Fitting an antibody to a polyhydroxyalkanoic acid system protein

The site on this Longimonas protein posed a mixed chemical problem. Methionines and leucines offered a greasy surface, but beside them lay aspartates and a glycine-rich loop with little except backbone to hold. The binder, an antibody Fv, had to cover the nonpolar parts while accommodating the polar ones.

Target: MSTINLSQSHSMGTSGARTAVEKVADQLKQKLGADYHWEDDTLKFDGGGASGTIDVQPEEVRVEIELGMLLSAMKGTVKKQAQGYLDQYLK

Starting antibody: VH: QVQLQQSGAELVRAGSSVKMSCKASGYTLKYASDNWVKQRPGQGLEWIGYINIEDGSPSYNEKFKGKTTLTVDRSSSTAYMQLRSLTSEDAAVYFCARIEIPDVWRVRLQKTSWGQGTTLTVSS VL: DIQMTQTTSSLSASLGDRVTISCRASQDIRKFLNWYQQKPDGTVKLLIYYASSLQSGVPSRFSGSGSGTDYSLTISNLEHEDIATYFCQQTYSDKATFGGGTKLEIK

Predicted structure:
């Protein structure tokens, strides 16, 4: 199973982090062709050779990404780039 | 673009090991993996696993995890598959296939090349 | 695991015909489906990736379609070189799986 797990602390509160996470999800939509929707404070995405969740908590965001065949072989590069988006939008 | 040449046919005794090769030539895209596929006589195709060409990281179909070792020698552009503890169930044609993408954000722009296959016969 | 089903194991057609080969997935694979051609001498090549994208160097008489769980490969204007077995493969999960194949013969 090719799974990426990331977490990022933040001081934005749940509402501020949800807004930031939607900006990350929009980047995933543009770049991977992913669709997304919210279930409570968890964003779920699927598409572009990957699927997963972004779970928003008051001081932390937790990301789980499951990779399809094409991206599994490049797991390290995908993880590095996903972390870059978290760094960009969460403070 | 990439051409894959696989090693020749093998006849090997049950219980022993075999190592076959897949040599790449020609231009390759930045991100590539070599995938290995099994085809038993008169049967369909079964995916064994892949290996990342850049860092040599392998991944296996769970069914083959104890049977197979994938490696790559970047200096010779050659990938290897070793099969251990051979049985009659391992007698098959084994293909390597290179899947390439220009970057991880354009996964739909793949290129795939197949080797000609290596036939493995297992004797008692 | 995601199971791929090609219900037709073999079919026979005439030169110039149009044939369609079907492939069904056990779950939604979001168009991550490839079609391969295996010639009688055993050689394999990619025809179609991402359900409908034609691989470079493949004749335009080949086309792919489908979404969700149902996919098809269409060959128009059959030629003698099209005698082969055709396999679908899902690449949606990291444990890629193949259909059982459809053998095409030309009368």
């Amino acid at each position: 199973m090719s799974t990426i797990n990331l977490s990022q602390s933040h001081s934005m509160g749940t509402s501020g982090a949800r807004t930031a996470v939607e900006k990350v999800a929009d980047q995933l939509k543009q770049k991977l062709g992913a669709d997304y929707h919210w279930e409570d404070d968890t964003l779920k995405f699927d598409g572009g050779g990957a699927s997963g969740t972004i779970d928003v908590q008051p001081e932390e965001v937790r990301v789980e990404i499951e990779l399809g065949m094409l991206l599994s072989a490049m797991k390290g590069t995908v993880k590095k780039q996903a972390q870059g988006y978290l760094d960009q939008y969460l403070k | 673009q990439v051409q894959l040449q696989q090693s020749g046919a093998e006849l090997v005794r049950a219980g022993s090991s075999v190592k076959m090769s897949c040599k790449a030539s020609g231009y390759t895209l930045k991100y590539a993996s070599d995938n290995w596929v099994k085809q038993r006589p008169g049967q369909g195709l079964e995916w064994i696993g892949y290996i990342n060409i850049e860092d040599g990281s392998p991944s296996y179909n769970e069914k083959f995890k104890g049977k197979t070792t994938l490696t790559v020698d970047r200096s010779s552009s050659t990938a290897y598959m070793q099969l251990r503890s051979l049985t009659s169930e391992d007698a098959a044609v084994y293909f390597c296939a290179r899947i390439e993408i220009p970057d991880v954000w354009r996964v739909r722009l793949q290129k795939t090349s197949w080797g000609q296959g290596t036939t493995l016969t297992v004797s008692s | 695991d995601i199971q791929m089903t090609q219900t037709t194991s073999s079919l026979s057609a005439s030169l110039g015909d149009r044939v369609t080969i079907s492939c069904r997935a056990s779950q939604d694979i979001r168009k991550f489906l490839n079609w391969y051609q295996q010639k009688p001498d055993g050689t394999v090549k990619l025809l179609i990736y991402y359900a409908s994208s034609l691989q470079s160097g493949v004749p335009s008489r080949f086309s792919g379609s489908g979404s969700g769980t149902d996919y098809s490969l269409t060959i128009s204007n059959l030629e003698h070189e099209d005698i082969a077995t055709y396999f679908c493969q899902q690449t949606y999960s990291d444990k890629a799986t193949f259909g059982g194949g459809t053998k095409l013969e030309i009368k």

All structures were computed, and every verdict on binding came from a prediction about the interface, not a measurement. Numbering runs sequentially along each chain. Antibody residues are marked heavy or light; unmarked ones belong to the target. Each candidate was made from, and compared with, the best design so far, called the reference.

The first candidate combined light Y92->L and light S93->E in CDR-L3. The tyrosine had hydrogen-bonded to D46, and the serine's backbone to that of M69. It was a poorer predicted binder, with no reliable placement on the target. Losing the hydroxyl or adding negative charge near an acidic patch could have been responsible.

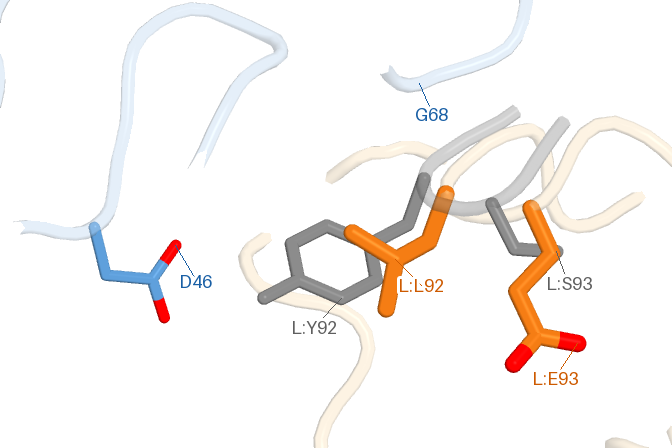
Light Y92->L and S93->E are overlaid on the earlier pose near D46 and G68, with old side chains gray, new ones orange and target residues blue. Only one of the repeated predictions is pictured each time, with dashes for its possible hydrogen bonds; a bond that most other predictions lack is treated as absent in the text.

Heavy Q110->R came with light D94->L. The glutamine had rested against L70, while the aspartate touched M1 and hydrogen-bonded to S2. The pair was predicted to bind more weakly. Its pose was uncertain, though a charge beside L70 was one plausible cost.

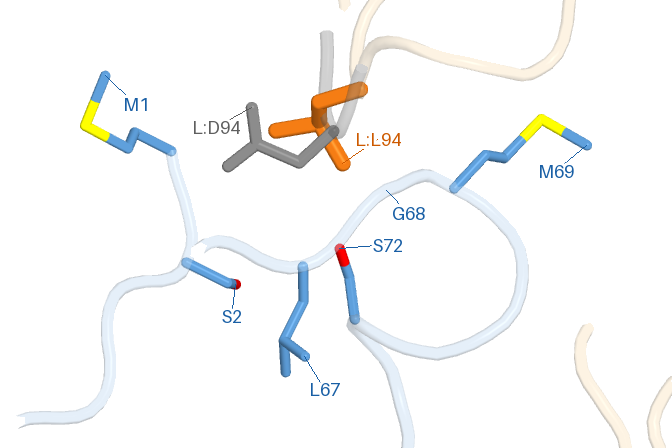
Light D94->L is shown with M1, S2 and M69.

Heavy Y31->F removed the hydroxyl from a CDR-H1 ring lying against M74 and T77. The mutation was predicted to be tolerated. Phenylalanine kept both contacts, suggesting that the hydroxyl added little.

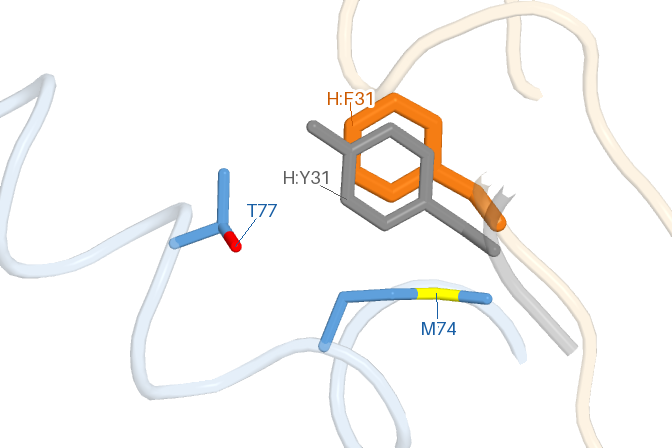
Heavy Y31->F is shown with M74 and T77.

In CDR-H3, heavy I101->K altered a contact with M74, and heavy W105->F shrank a ring that met K31, L32, Q81 and Y85 and hydrogen-bonded to Q81. This was expected to be a far weaker binder. No dependable pose emerged; both a charge amid nonpolar residues and a smaller ring were suspects.

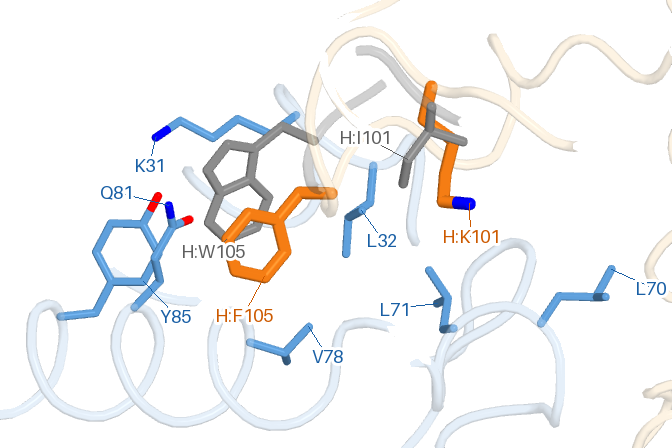
Heavy I101->K and W105->F are shown with K31, L32, L70, L71, Q81 and Y85.

Light D94->W replaced the aspartate at M1 and S2 on its own. The candidate was predicted to bind much more tightly and became the reference. Tryptophan lay against both residues without the old hydrogen bonds. Heavy I99 gained M69 and light R30 bonded to the D46 backbone, while heavy I101 left M74. Shedding a charge that was costly to bury may have helped, as may the broader surface.

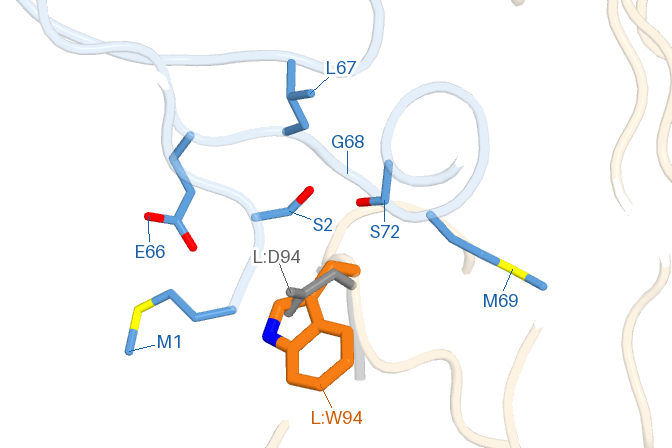
Light D94->W is shown with M1, S2, L67, G68 and M69.

Light S93->N and light W94->N changed the backbone partner of M69 and the ring over M1 and S2. Together they were predicted to be damaging. Both asparagines only grazed M1, the backbone bond vanished, and light R30 lost its salt bridge to D35, suggesting that the light chain had shifted.

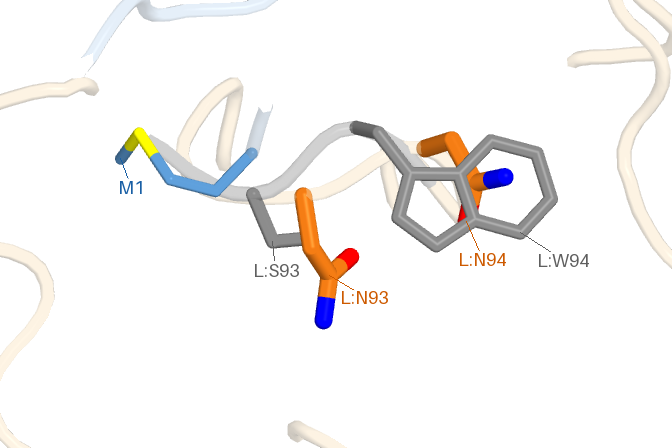
Light S93->N and W94->N are shown near M1, with the old binder overlaid on the new pose.

Heavy Y50->H was paired with heavy V104->L. The CDR-H2 tyrosine had touched S72 and A73 and bonded to the S72 backbone; the valine had met L71, T77 and V78. This better predicted binder became the reference. Histidine kept the contacts without the bond, and leucine additionally reached M74 and Q81, the latter vacated by heavy W105. Framework residue heavy W47 gained M69. Fuller nonpolar packing was a likely reason, although neither mutation was tested alone.

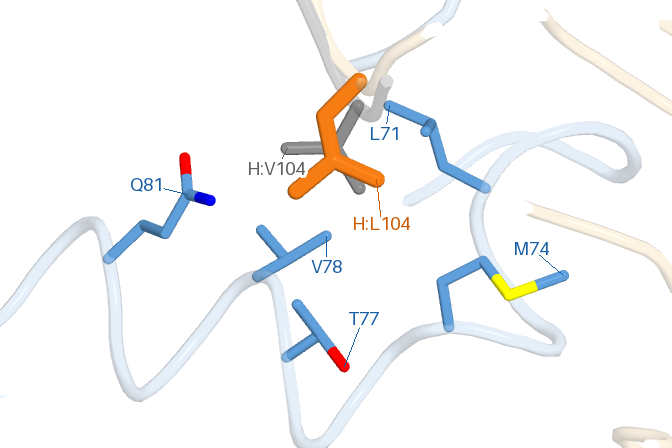
Heavy V104->L is shown with L71, M74, T77, V78 and Q81.

Heavy H50->L and light W94->Q removed rings that touched S72 and A73, and S2, respectively. Weaker binding was predicted. Leucine traded S72 for M69, glutamine stayed at S2, and heavy Q110 lost L70. Poorer coverage of this loop may have been the cost.

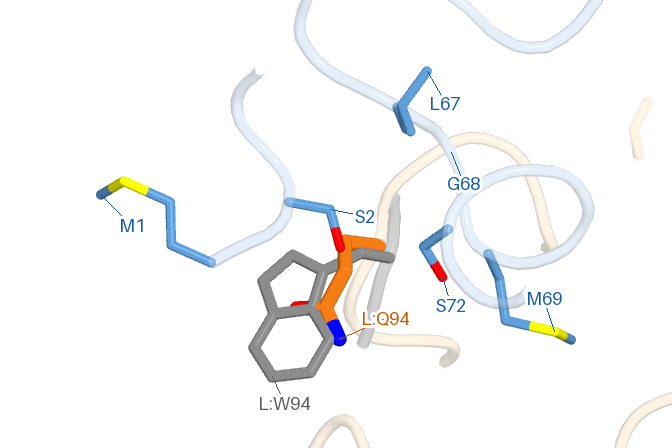
Light W94->Q is shown with M1, S2, M69 and S72.

Heavy V107->I enlarged a residue against L70 and L71, while light T91->V altered one that touched M69 and L70 and shared a backbone hydrogen bond with M69. Predicted binding was essentially unchanged. Isoleucine added G49, and valine kept its packing without the bond, so both positions seemed to accept similar branched shapes.

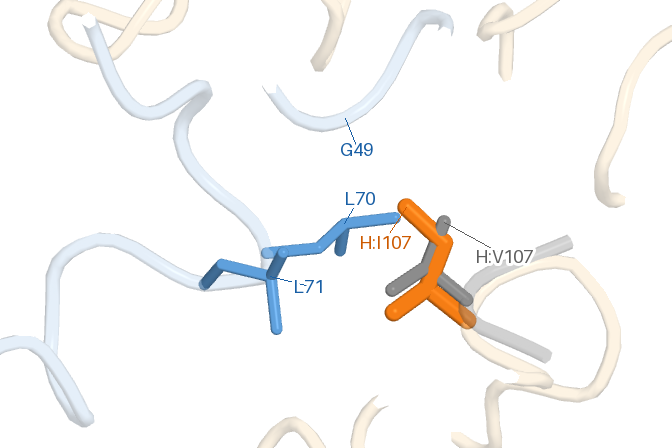
Heavy V107->I is shown with G49, L70 and L71.

Light Y92->V and light A96->G trimmed a tyrosine that bonded to D46 and touched G48, and an alanine against M69. The result was expected to be a weaker binder. Valine merely brushed G68 and M69, glycine scarcely reached M69, and the D35 salt bridge disappeared. The shorter residues probably left too much uncovered.

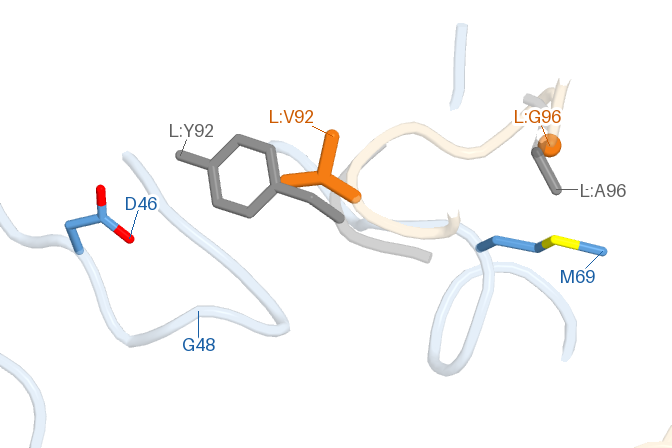
Light Y92->V and A96->G are shown with D46, G48 and M69.

Heavy N52->L accompanied heavy W105->Q. The asparagine had bonded to the A73 backbone, and the tryptophan had lain among L28, K31, L32 and Y85. The combination was predicted to be severely damaging. Leucine touched S72, glutamine only skimmed K31, and heavy H50 and heavy L104 lost contacts. Emptying the tryptophan's niche between the helices was a likely cause, though not an isolated one.

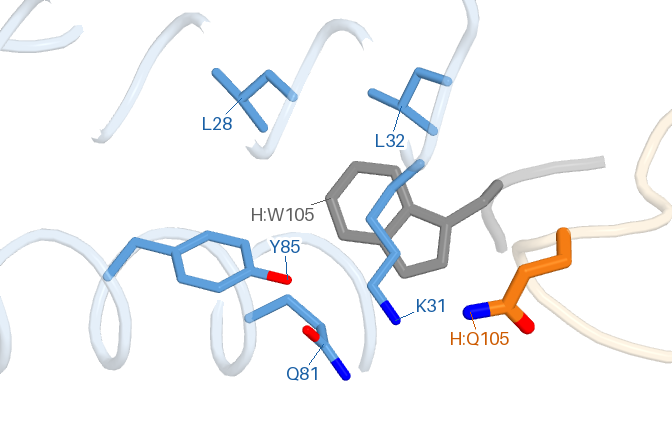
Heavy W105->Q is shown with L28, K31, L32, Q81 and Y85.

Heavy N52->S shortened the partner of the A73 backbone. It was predicted to bind about as well. Serine preserved the hydrogen bond and nestled against A73, while heavy E54 bonded to T77. Either small polar residue apparently served.

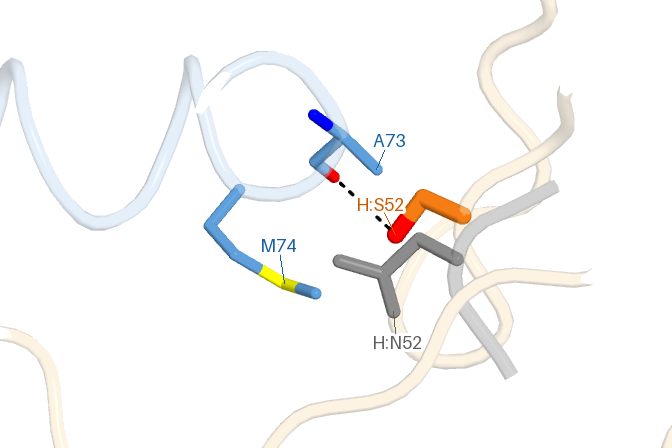
Heavy N52->S is shown with A73 and M74.

Heavy D103->S changed a residue without steady target contact, and light R30->Y replaced a CDR-L1 arginine that formed salt bridges with D35 and D46. The pair was predicted to be advantageous and became the reference. Serine remained out of contact, tyrosine lay against D46 and G47, and light Y92 lost G48. A flat ring may have suited this loop better than exposed salt bridges, but removing the aspartate could also have contributed.

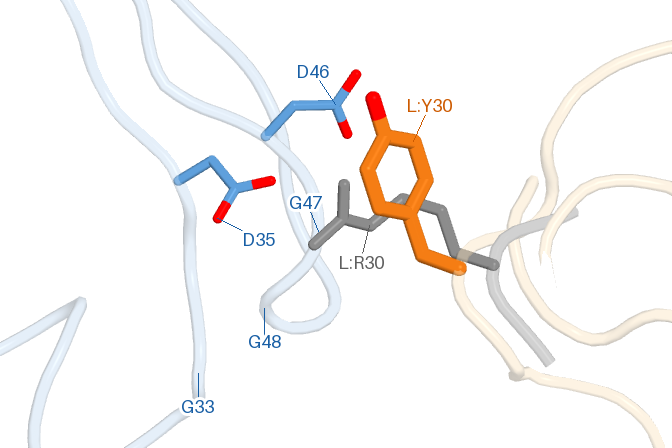
Light R30->Y is shown with D35, D46, G47 and G48.

Light T91->V was then tried alone, at the contact with M69 and L70. Predicted binding held level. Valine again kept the packing and lost the backbone bond, which thus appeared dispensable.

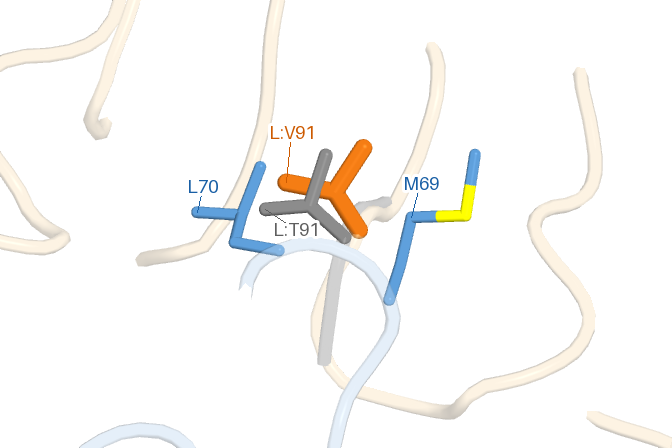
Light T91->V is shown with M69 and L70.

Heavy S33->M and heavy N52->F enlarged a serine at the edge of A73 and M74 and the asparagine bonded to A73. This made a poorer predicted binder. Methionine reached M69 and L70, and phenylalanine covered S72 and A73 without the bond, while heavy W47 and heavy H50 lost their contacts. The added bulk seemed to displace existing packing.

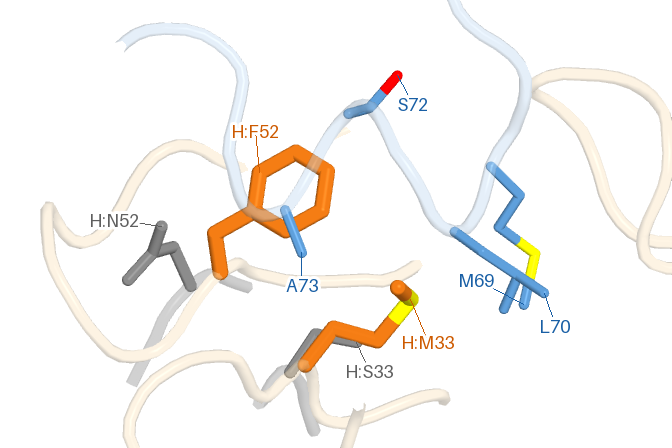
Heavy S33->M and N52->F are shown with M69, L70, S72 and A73, with the old binder overlaid on the new pose.

Heavy H50->Y restored the original residue beside S72 and A73, together with light T91->V at M69 and L70. The two were predicted to be tolerated. Tyrosine bonded to S2 and S72 and touched M69, and valine kept its packing, but heavy N52 lost its bond and heavy L104 lost T77 and V78. Gains and losses may have cancelled.

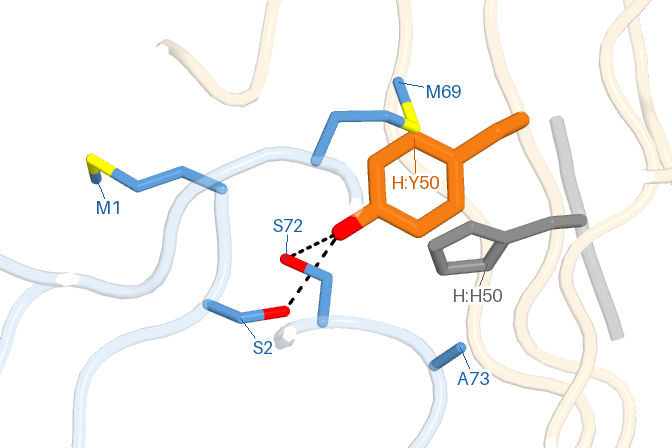
Heavy H50->Y is shown with S2, M69, S72 and A73.

Heavy S57->E put a charge at a CDR-H2 position with no lasting target contact. It was expected to be neither stronger nor weaker as a binder. Glutamate also stayed clear of the target, which probably explained the indifference.

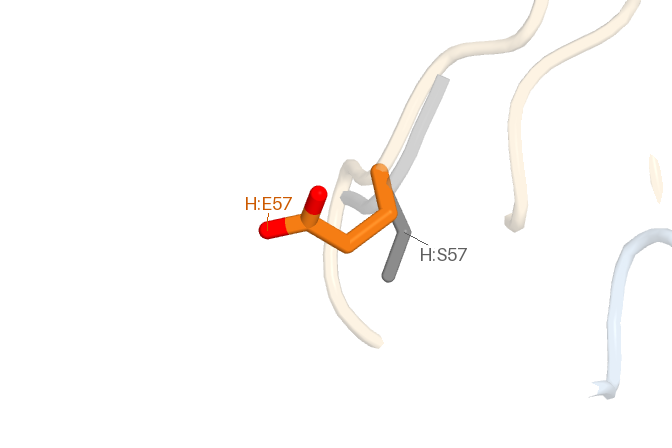
Heavy S57->E is shown, with no target residue close enough to draw.

Heavy Q110->M and light W94->S changed the residues against L70 and against M1 and S2. The candidate was a comparable predicted binder. Methionine kept L70, while serine made only glancing contacts around S2 and M69. The contacts did not explain this, but the tryptophan ring was evidently not essential in this combination.

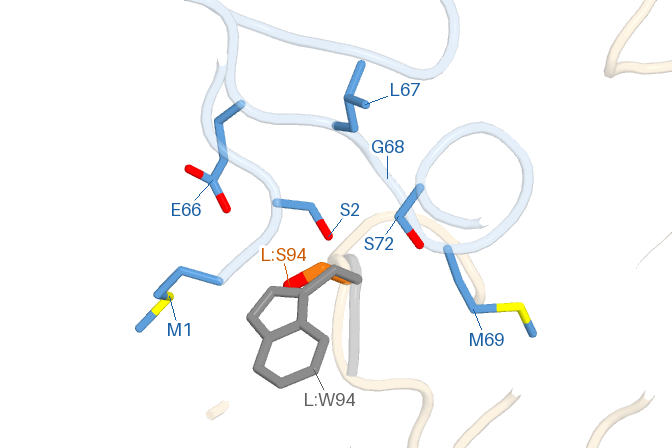
Light W94->S is shown with M1, S2, G68, M69 and S72.

The best design overall carried heavy Y50->H, D103->S and V104->L with light R30->Y and D94->W. It had a confidently modelled interface and was predicted to bind far more tightly than the start.

Final antibody: VH: QVQLQQSGAELVRAGSSVKMSCKASGYTLKYASDNWVKQRPGQGLEWIGHINIEDGSPSYNEKFKGKTTLTVDRSSSTAYMQLRSLTSEDAAVYFCARIEIPSLWRVRLQKTSWGQGTTLTVSS VL: DIQMTQTTSSLSASLGDRVTISCRASQDIYKFLNWYQQKPDGTVKLLIYYASSLQSGVPSRFSGSGSGTDYSLTISNLEHEDIATYFCQQTYSWKATFGGGTKLEIK

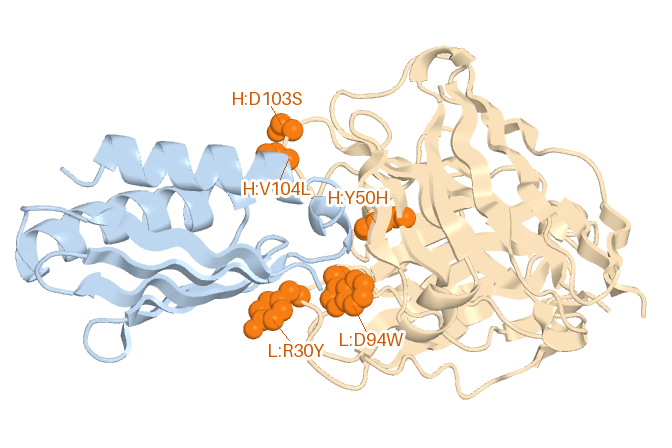
The final complex has the target in pale blue, the binder in pale orange and the mutated side chains as orange spheres.

The predictions favored nonpolar cover for the stretch from M69 to V78: leucine at heavy 104, valine or isoleucine at heavy 107, a ring at heavy 31, and heavy W47, heavy I99 and light A96 around M69. They favored keeping heavy W105 among L28, K31, L32 and Y85. Along S72 and A73 they preferred histidine or tyrosine at heavy 50 and a small hydrogen-bonding residue at heavy 52. Near D46, the favored design had tyrosines at light 30 and 92, with light S93 holding the M69 backbone. Tryptophan in place of aspartate at light 94 gave the clearest predicted gain, although serine passed in one combination.

The changes to avoid, all judged from paired mutations, were shrinking heavy W105 or light Y92 and A96, replacing light S93, crowding heavy 33 and 52, and adding positive charge at heavy 101 or 110 beside the target's methionines and leucines.